# Fitting a helical minibinder to an acidic site on an LprI-like protein

A surface crowded with aspartate and glutamate is awkward to cover, because carboxylates that lose their water need other partners. The target, a lysozyme inhibitor LprI-like N-terminal domain-containing protein, poses this problem across its helices and an adjoining loop. A 77-residue minibinder meets the site mainly through its second helix.

Target sequence: MKSWLLVLALASLGAHAAEDGPTPCDNVDDSKASLACSAYNKKTAESELKDAYKDLLDRAKSNFSGEPAKQAKMKDLITAAQAQWEKTRDSDCTIETFEAKPGTPEFTTAQDDCIAQKSDERSEYLQTLANPGDEGDVPEQ

Starting binder: MAKKKEKPIPEEEFQRLKAFMDRVFAEMDAELKAMKEALEASGGKDYRLRNAYQRLARIKRKLRYQWNRFKFMWLEA

Computed backbone of the complex, before any changes:
């Protein structure tokens, strides 16, 4: 019973990055399939970013255990940085898709792919932040 | 038709590239599956492996995006 709970917990942690079955990206041979694949990639990348952002907030809180002023300051900095990044992402993806006609599948595919790529880059960066050598006795490395 | 839709590469070269890309994705999928199984066996404690798994998954997503755009360009030509 306990090993099954550990498997479920691990699957939850990695569910957004795992591809265990057919996906819309498996057989892309027309514009409708391309649109579906791009939407899937955007959703997956945004979900992974949400997890990376939450994990960063959790690391920052753990790093400054017993120091509530530093915890509050780090939370404010991280939250503000993420909000500004979201605005920059939207502006950059508008620039990158400028020549595509809004309302077309080509525009939506290009927007979704841009957002997915920017989200993956952000997730990778966030995972480099606030990685302390010691978070007490809990092995959360 | 003369003005717009030349294939960027001949059909035979496209089919060879597609076969190569299919093998690349199959190898990435196998490695991701092996990493996921190892993570499950570790009870989620191997955070270096978790980060490597997530990075490979991101690389696969980026490569798949570039491949899908090329395939689509080729099909529309």

Every structure and every verdict on binding here is computed, not measured. Each variant is ranked against the template, meaning the best design so far.

## Trial 1: R69->A

Does R69->A weaken or strengthen the modelled association?

Prediction: Neither. Binder position 69, on helix 2, makes no lasting target contact as arginine or alanine, although the pose moves.

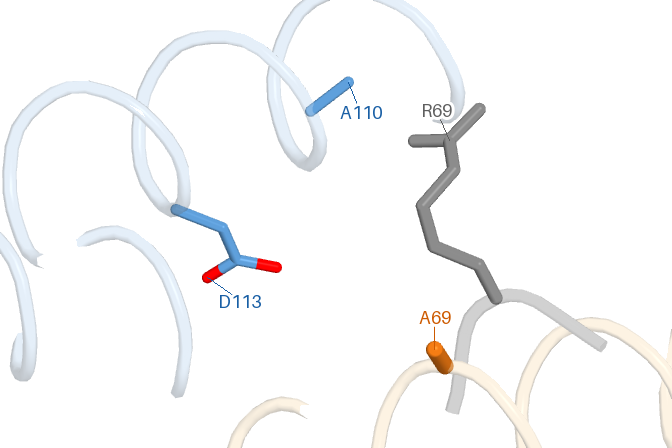
R69->A near target A110 and D113, with the old side chain gray, the new one orange and target residues blue. Only one of the repeated predictions is pictured each time, with dashes for its possible hydrogen bonds; only those that persist from model to model count as bonds in the text.

## Trial 2: E40->V

Is the effect of E40->V on predicted affinity positive, negative or null?

Prediction: Null. Removing this acid from the binder's first helix shifts the pose, but neither glutamate nor valine steadily touches the target.

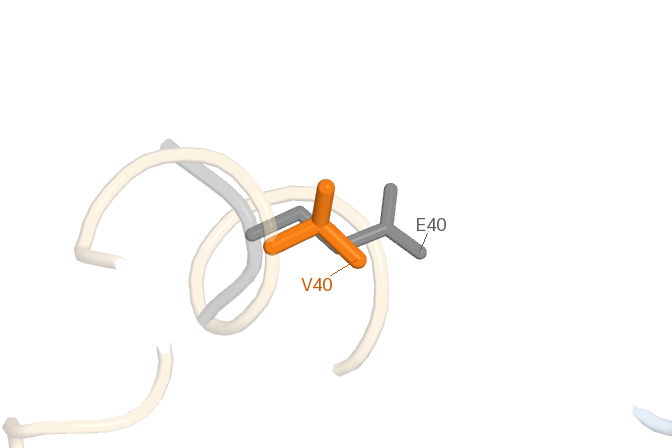
E40->V, with the old binder overlaid on the new pose and no target residue close enough to draw.

## Trial 3: E40->D

Is E40->D expected to outperform the template?

Prediction: No, it is on par. The shorter acid also finds no steady partner. The binder resettles, gaining contacts such as a salt bridge from its R64 to target D26, without net benefit.

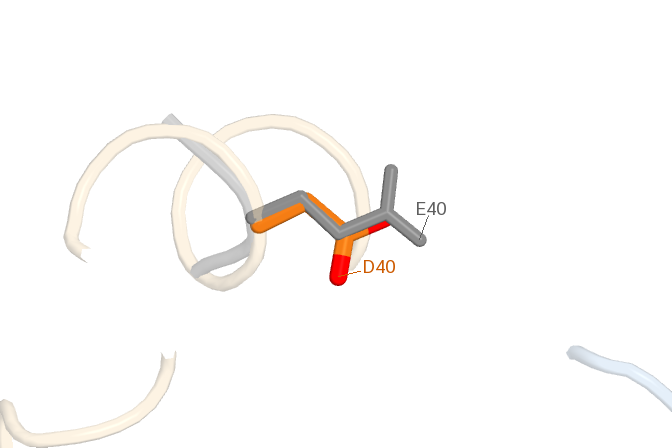
E40->D, with the old binder overlaid on the new pose and no target residue in range.

## Trial 4: R58->A

Does R58->A loosen or tighten predicted binding?

Prediction: It tightens it, and this variant becomes the template. Binder R58, midway along helix 2, formed a salt bridge with target E48, lay against D120 and S123, and hydrogen-bonded to Q127. Alanine touches only D120. As the pose adjusts, binder R61 gains a hydrogen bond to target T44, and binder K71 rests against target V28. A small residue may let the helix seat better.

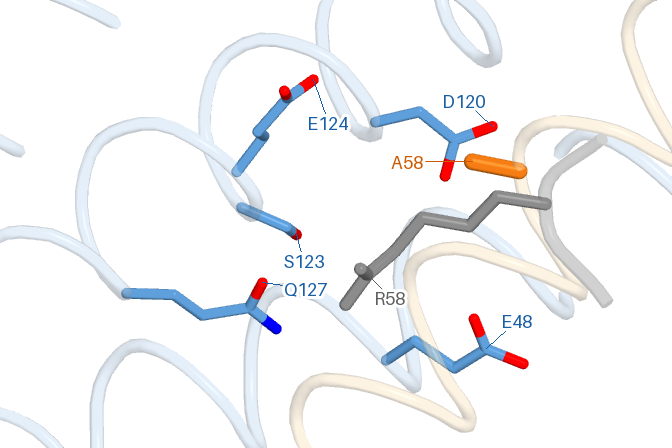
R58->A among target E48, D120, S123, E124 and Q127.

## Trial 5: Y47->E

Does Y47->E have a positive, negative or null effect on computed affinity?

Prediction: Strongly negative. Binder Y47, early in helix 2, leaned on target R59, and the variant cannot be placed reliably. Repulsion from nearby target acids is one possible cause.

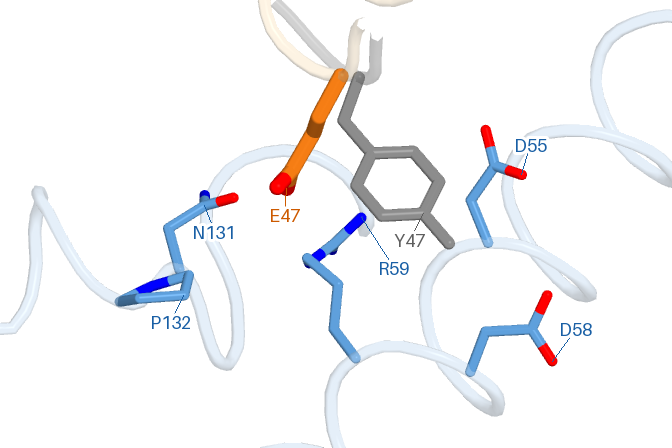
Y47->E overlaid on the earlier pose, near target D55, D58 and R59.

## Trial 6: F72->L

Is F72->L predicted to bind better than the template?

Prediction: Yes, far better, and it is carried forward. Late in helix 2, the binder's phenylalanine lay against target D30 and S31; leucine meets D29 and D30 in a shifted pose. The smaller side chain may fit this loop edge more easily, though the contacts do not explain so large a gain.

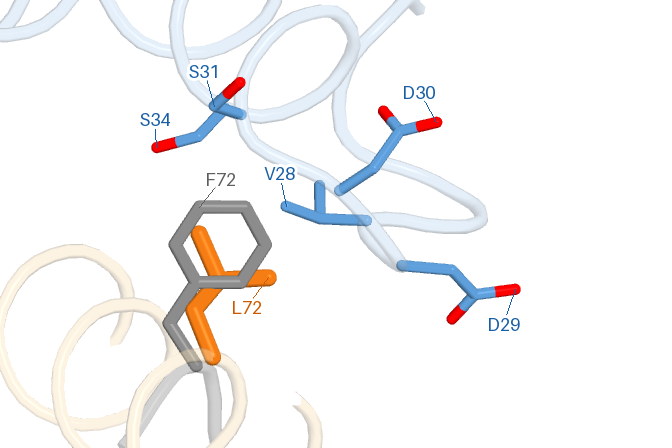
F72->L beside target D29, D30 and S31.

## Trial 7: Q54->L

Does Q54->L weaken or strengthen the predicted association?

Prediction: Neither. Binder Q54, on helix 2, touched target E48 and hydrogen-bonded to its backbone and to Q127. Leucine lies against the same residues, suggesting that packing can replace those bonds.

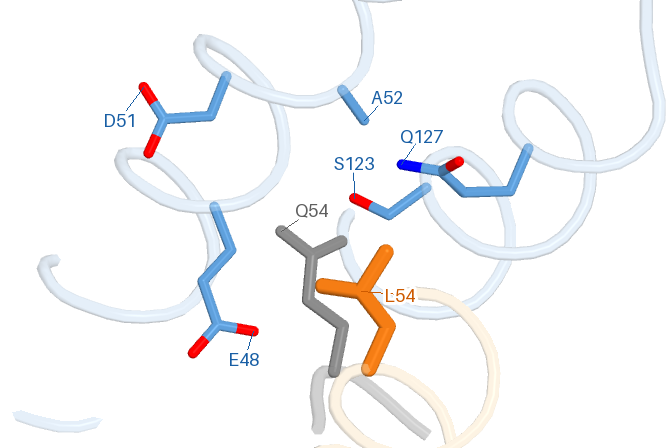
Q54->L near target E48 and Q127.

## Trial 8: Q54->I

Is the modelled effect of Q54->I on affinity positive, negative or null?

Prediction: Null. Isoleucine gives up the glutamine's hydrogen bonds and settles against target S123, E124 and Q127. Again, a nonpolar side chain seems adequate.

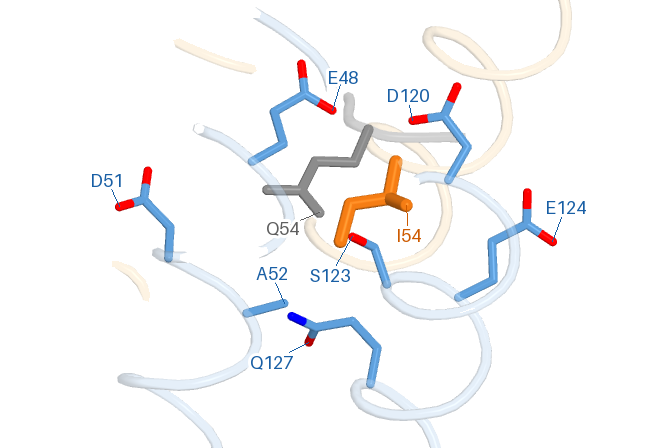
Q54->I near target S123, E124 and Q127.

## Trial 9: R55->Q + A58->T + R61->E + L75->S

Are these mutations together expected to beat the template?

Prediction: No, they fall far short, leaving no dependable pose. Binder R55 had paired with target E124, and binder R61 with target E48 and D120. The binder's A58 and L75 touched target D120 and D29, respectively. Reversing charge at 61 plausibly causes repulsion, but no mutation is isolated.

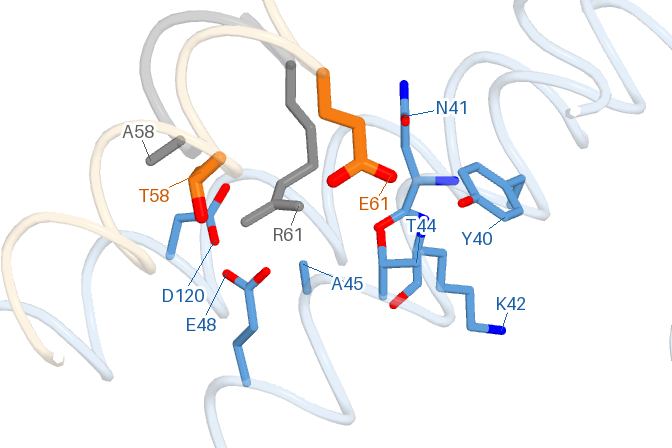
R61->E + A58->T overlaid on the earlier pose, near target N41, E48 and D120.

## Trial 10: R50->E + R55->Y + K62->T + Y65->R

Does this helix 2 combination weaken or strengthen modelled binding?

Prediction: It weakens it greatly, and the binder's placement becomes uncertain. Binder R50 and R55 had formed salt bridges with target D55 and E124, while binder K62 grazed target Q117 and binder Y65 covered target D113. Losing those charge pairs may contribute.

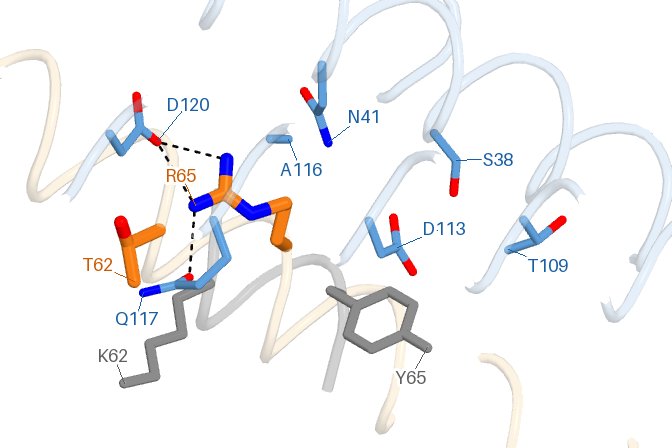
Y65->R + K62->T near target D113 and Q117.

## Trial 11: Q54->N

Is the effect of Q54->N on expected affinity positive, negative or null?

Prediction: Negative. Asparagine still touches target Q127 but loses the hydrogen bonds and the contact with target E48. It may be too short to bond like glutamine and too polar to pack like leucine or isoleucine.

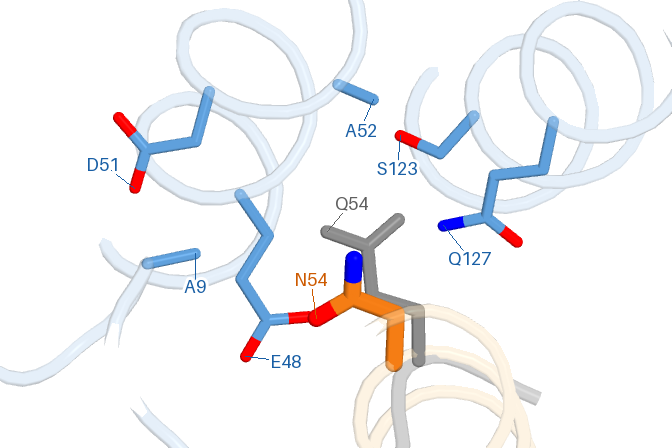
Q54->N near target E48 and Q127.

## Trial 12: R61->H

Does R61->H outperform the template in computed binding?

Prediction: No, it does far worse. Binder R61, central in helix 2, formed salt bridges with target E48 and D120 and a hydrogen bond with T44. Histidine keeps the packing against target N41 and A45 and hydrogen-bonds to D120, but the salt bridges disappear. Shorter and mostly neutral, it seems poorly suited to these acids.

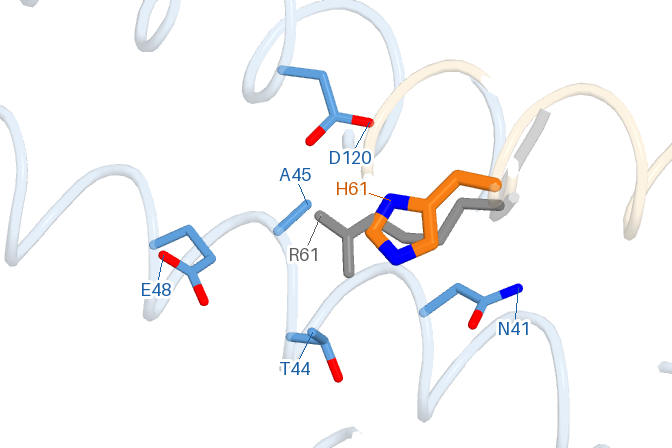
R61->H among target N41, T44, A45, E48 and D120.

## Trial 13: K33->N + K36->R + R64->Y + Y65->R

Do these mutations loosen or tighten the predicted association?

Prediction: They loosen it. On helix 1, binder position 33 loses target E19, while 36 moves from grazing E19 to touching target A18. On helix 2, Y64 retains target C25 and C37, and R65 meets target D113 without a salt bridge. The contacts single out no cause.

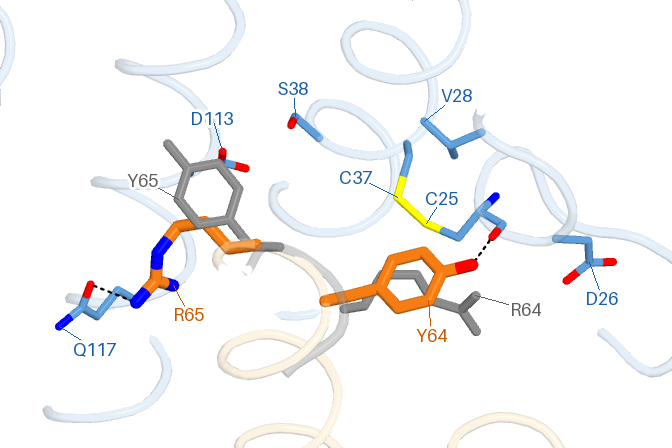
R64->Y + Y65->R near target C25, C37 and D113.

## Trial 14: Q54->Y + R55->S + K62->N + R64->I

Is their joint effect on predicted affinity positive, negative or null?

Prediction: Negative. Binder Y54 spreads across target E48, A52, S123 and Q127, and binder N62 hydrogen-bonds to target Q117. However, serine loses the salt bridge to target E124, and isoleucine loses target C37 and the backbone hydrogen bond to C25. These losses may outweigh the gains.

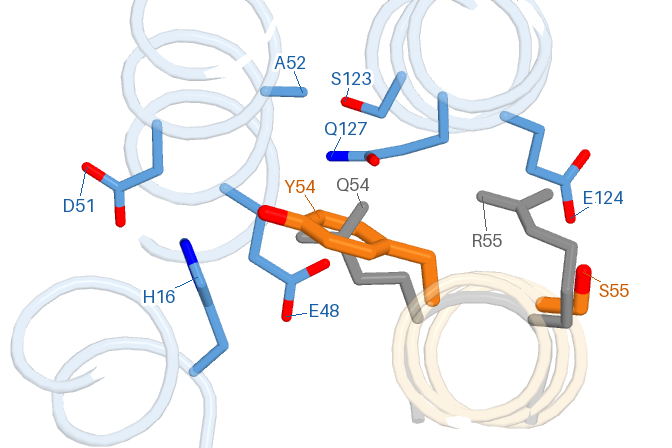
Q54->Y + R55->S near target E48, A52, E124 and Q127.

## Trial 15: K62->V

Is K62->V expected to bind better than the template?

Prediction: No, about equally. The binder's lysine only brushed target Q117, and valine sits against it. Positive charge appears dispensable here.

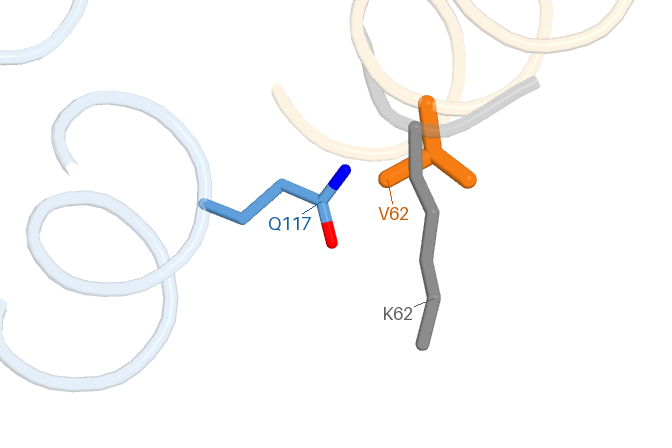
K62->V beside target Q117.

## Trial 16: R64->G

Does R64->G weaken or strengthen computed binding?

Prediction: It weakens it sharply. Binder R64 lay against target C25 and C37 and hydrogen-bonded to the C25 backbone. Glycine keeps none of this, and its flexibility may also destabilize helix 2.

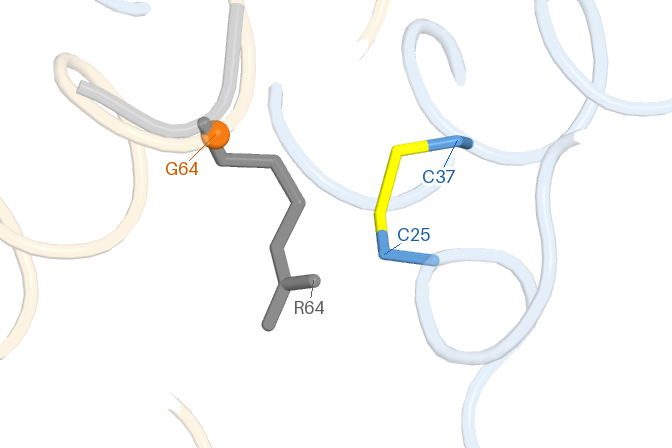
R64->G opposite target C25 and C37.

## Trial 17: K71->F

Does K71->F have a positive, negative or null effect on modelled affinity?

Prediction: Negative. Binder K71, late in helix 2, touched target V28 and hydrogen-bonded to its backbone. Phenylalanine contacts target V28 and D29 but cannot donate that bond, a likely cost.

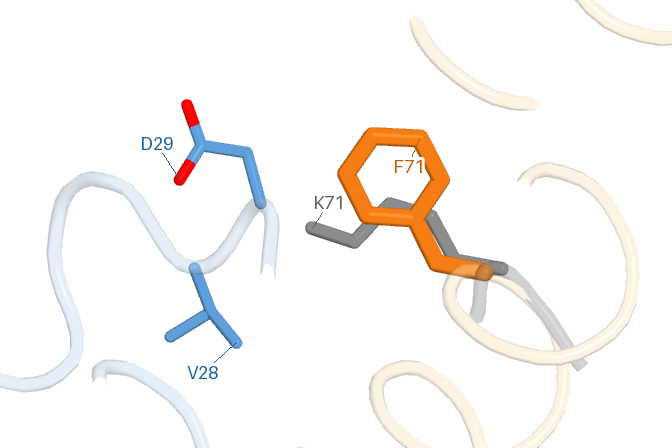
K71->F beside target V28 and D29.

## Trial 18: Y47->H + R50->K + Q54->L + R64->Q

Is this combination predicted to outperform the template?

Prediction: Yes, and it becomes the template. Binder H47 and K50 leave target D55 and merely graze Q127. Binder L54 lies against target E48, S123 and Q127, while binder Q64 keeps target C25 and C37 without the hydrogen bond. In the shifted pose, binder R61 gains a hydrogen bond to the target's N41 backbone and packing against D120. This reseating may help, but no single mutation can take the credit.

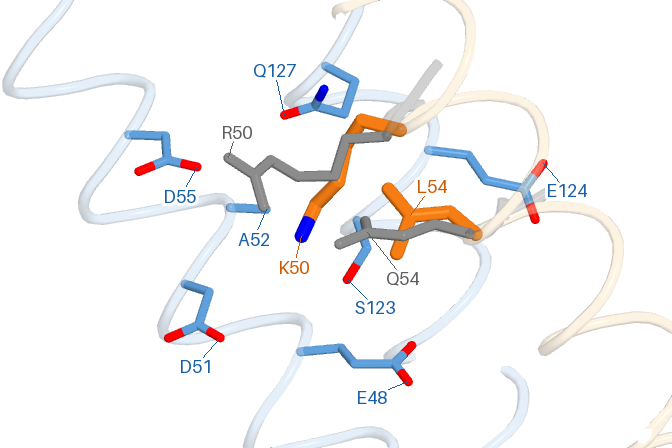
Q54->L + R50->K near target E48, D55, S123 and Q127.

## The resulting design

The best design carries Y47->H + R50->K + Q54->L + R58->A + R64->Q + F72->L. Its interface is confidently modelled, and its predicted binding is far better than the starting binder's.

Final binder: MAKKKEKPIPEEEFQRLKAFMDRVFAEMDAELKAMKEALEASGGKDHRLKNAYLRLAAIKRKLQYQWNRFKLMWLEA

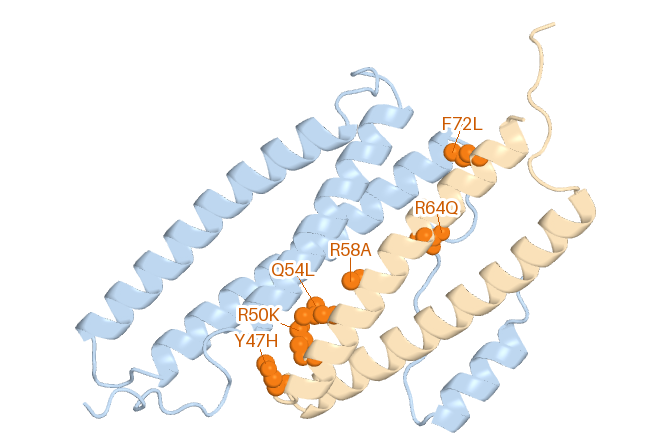
The final complex, with the target pale blue, the binder pale orange and side chains that differ from the start as orange spheres.

## What does this target want from a binder?

The predictions favor a helix with positive charge at particular places. The clearest is arginine at binder position 61, reaching target E48 and D120. Binder R55 pairs with target E124, though it was never mutated alone. Lysine at binder 71 suits the target's V28 backbone.

Elsewhere, they favor fit over charge: a small alanine at binder 58, leucine at 72, and glutamine, leucine or isoleucine at 54. Position 64 appears to need a side chain that reaches target C25 and C37, as arginine and glutamine do. Binder Y65, N68 and L75 add packing, with their individual worth untested.

The predictions disfavor glutamate at binder 47, asparagine at 54, histidine at 61, glycine at 64, phenylalanine at 71, and combinations that turn salt-bridging arginines into acids.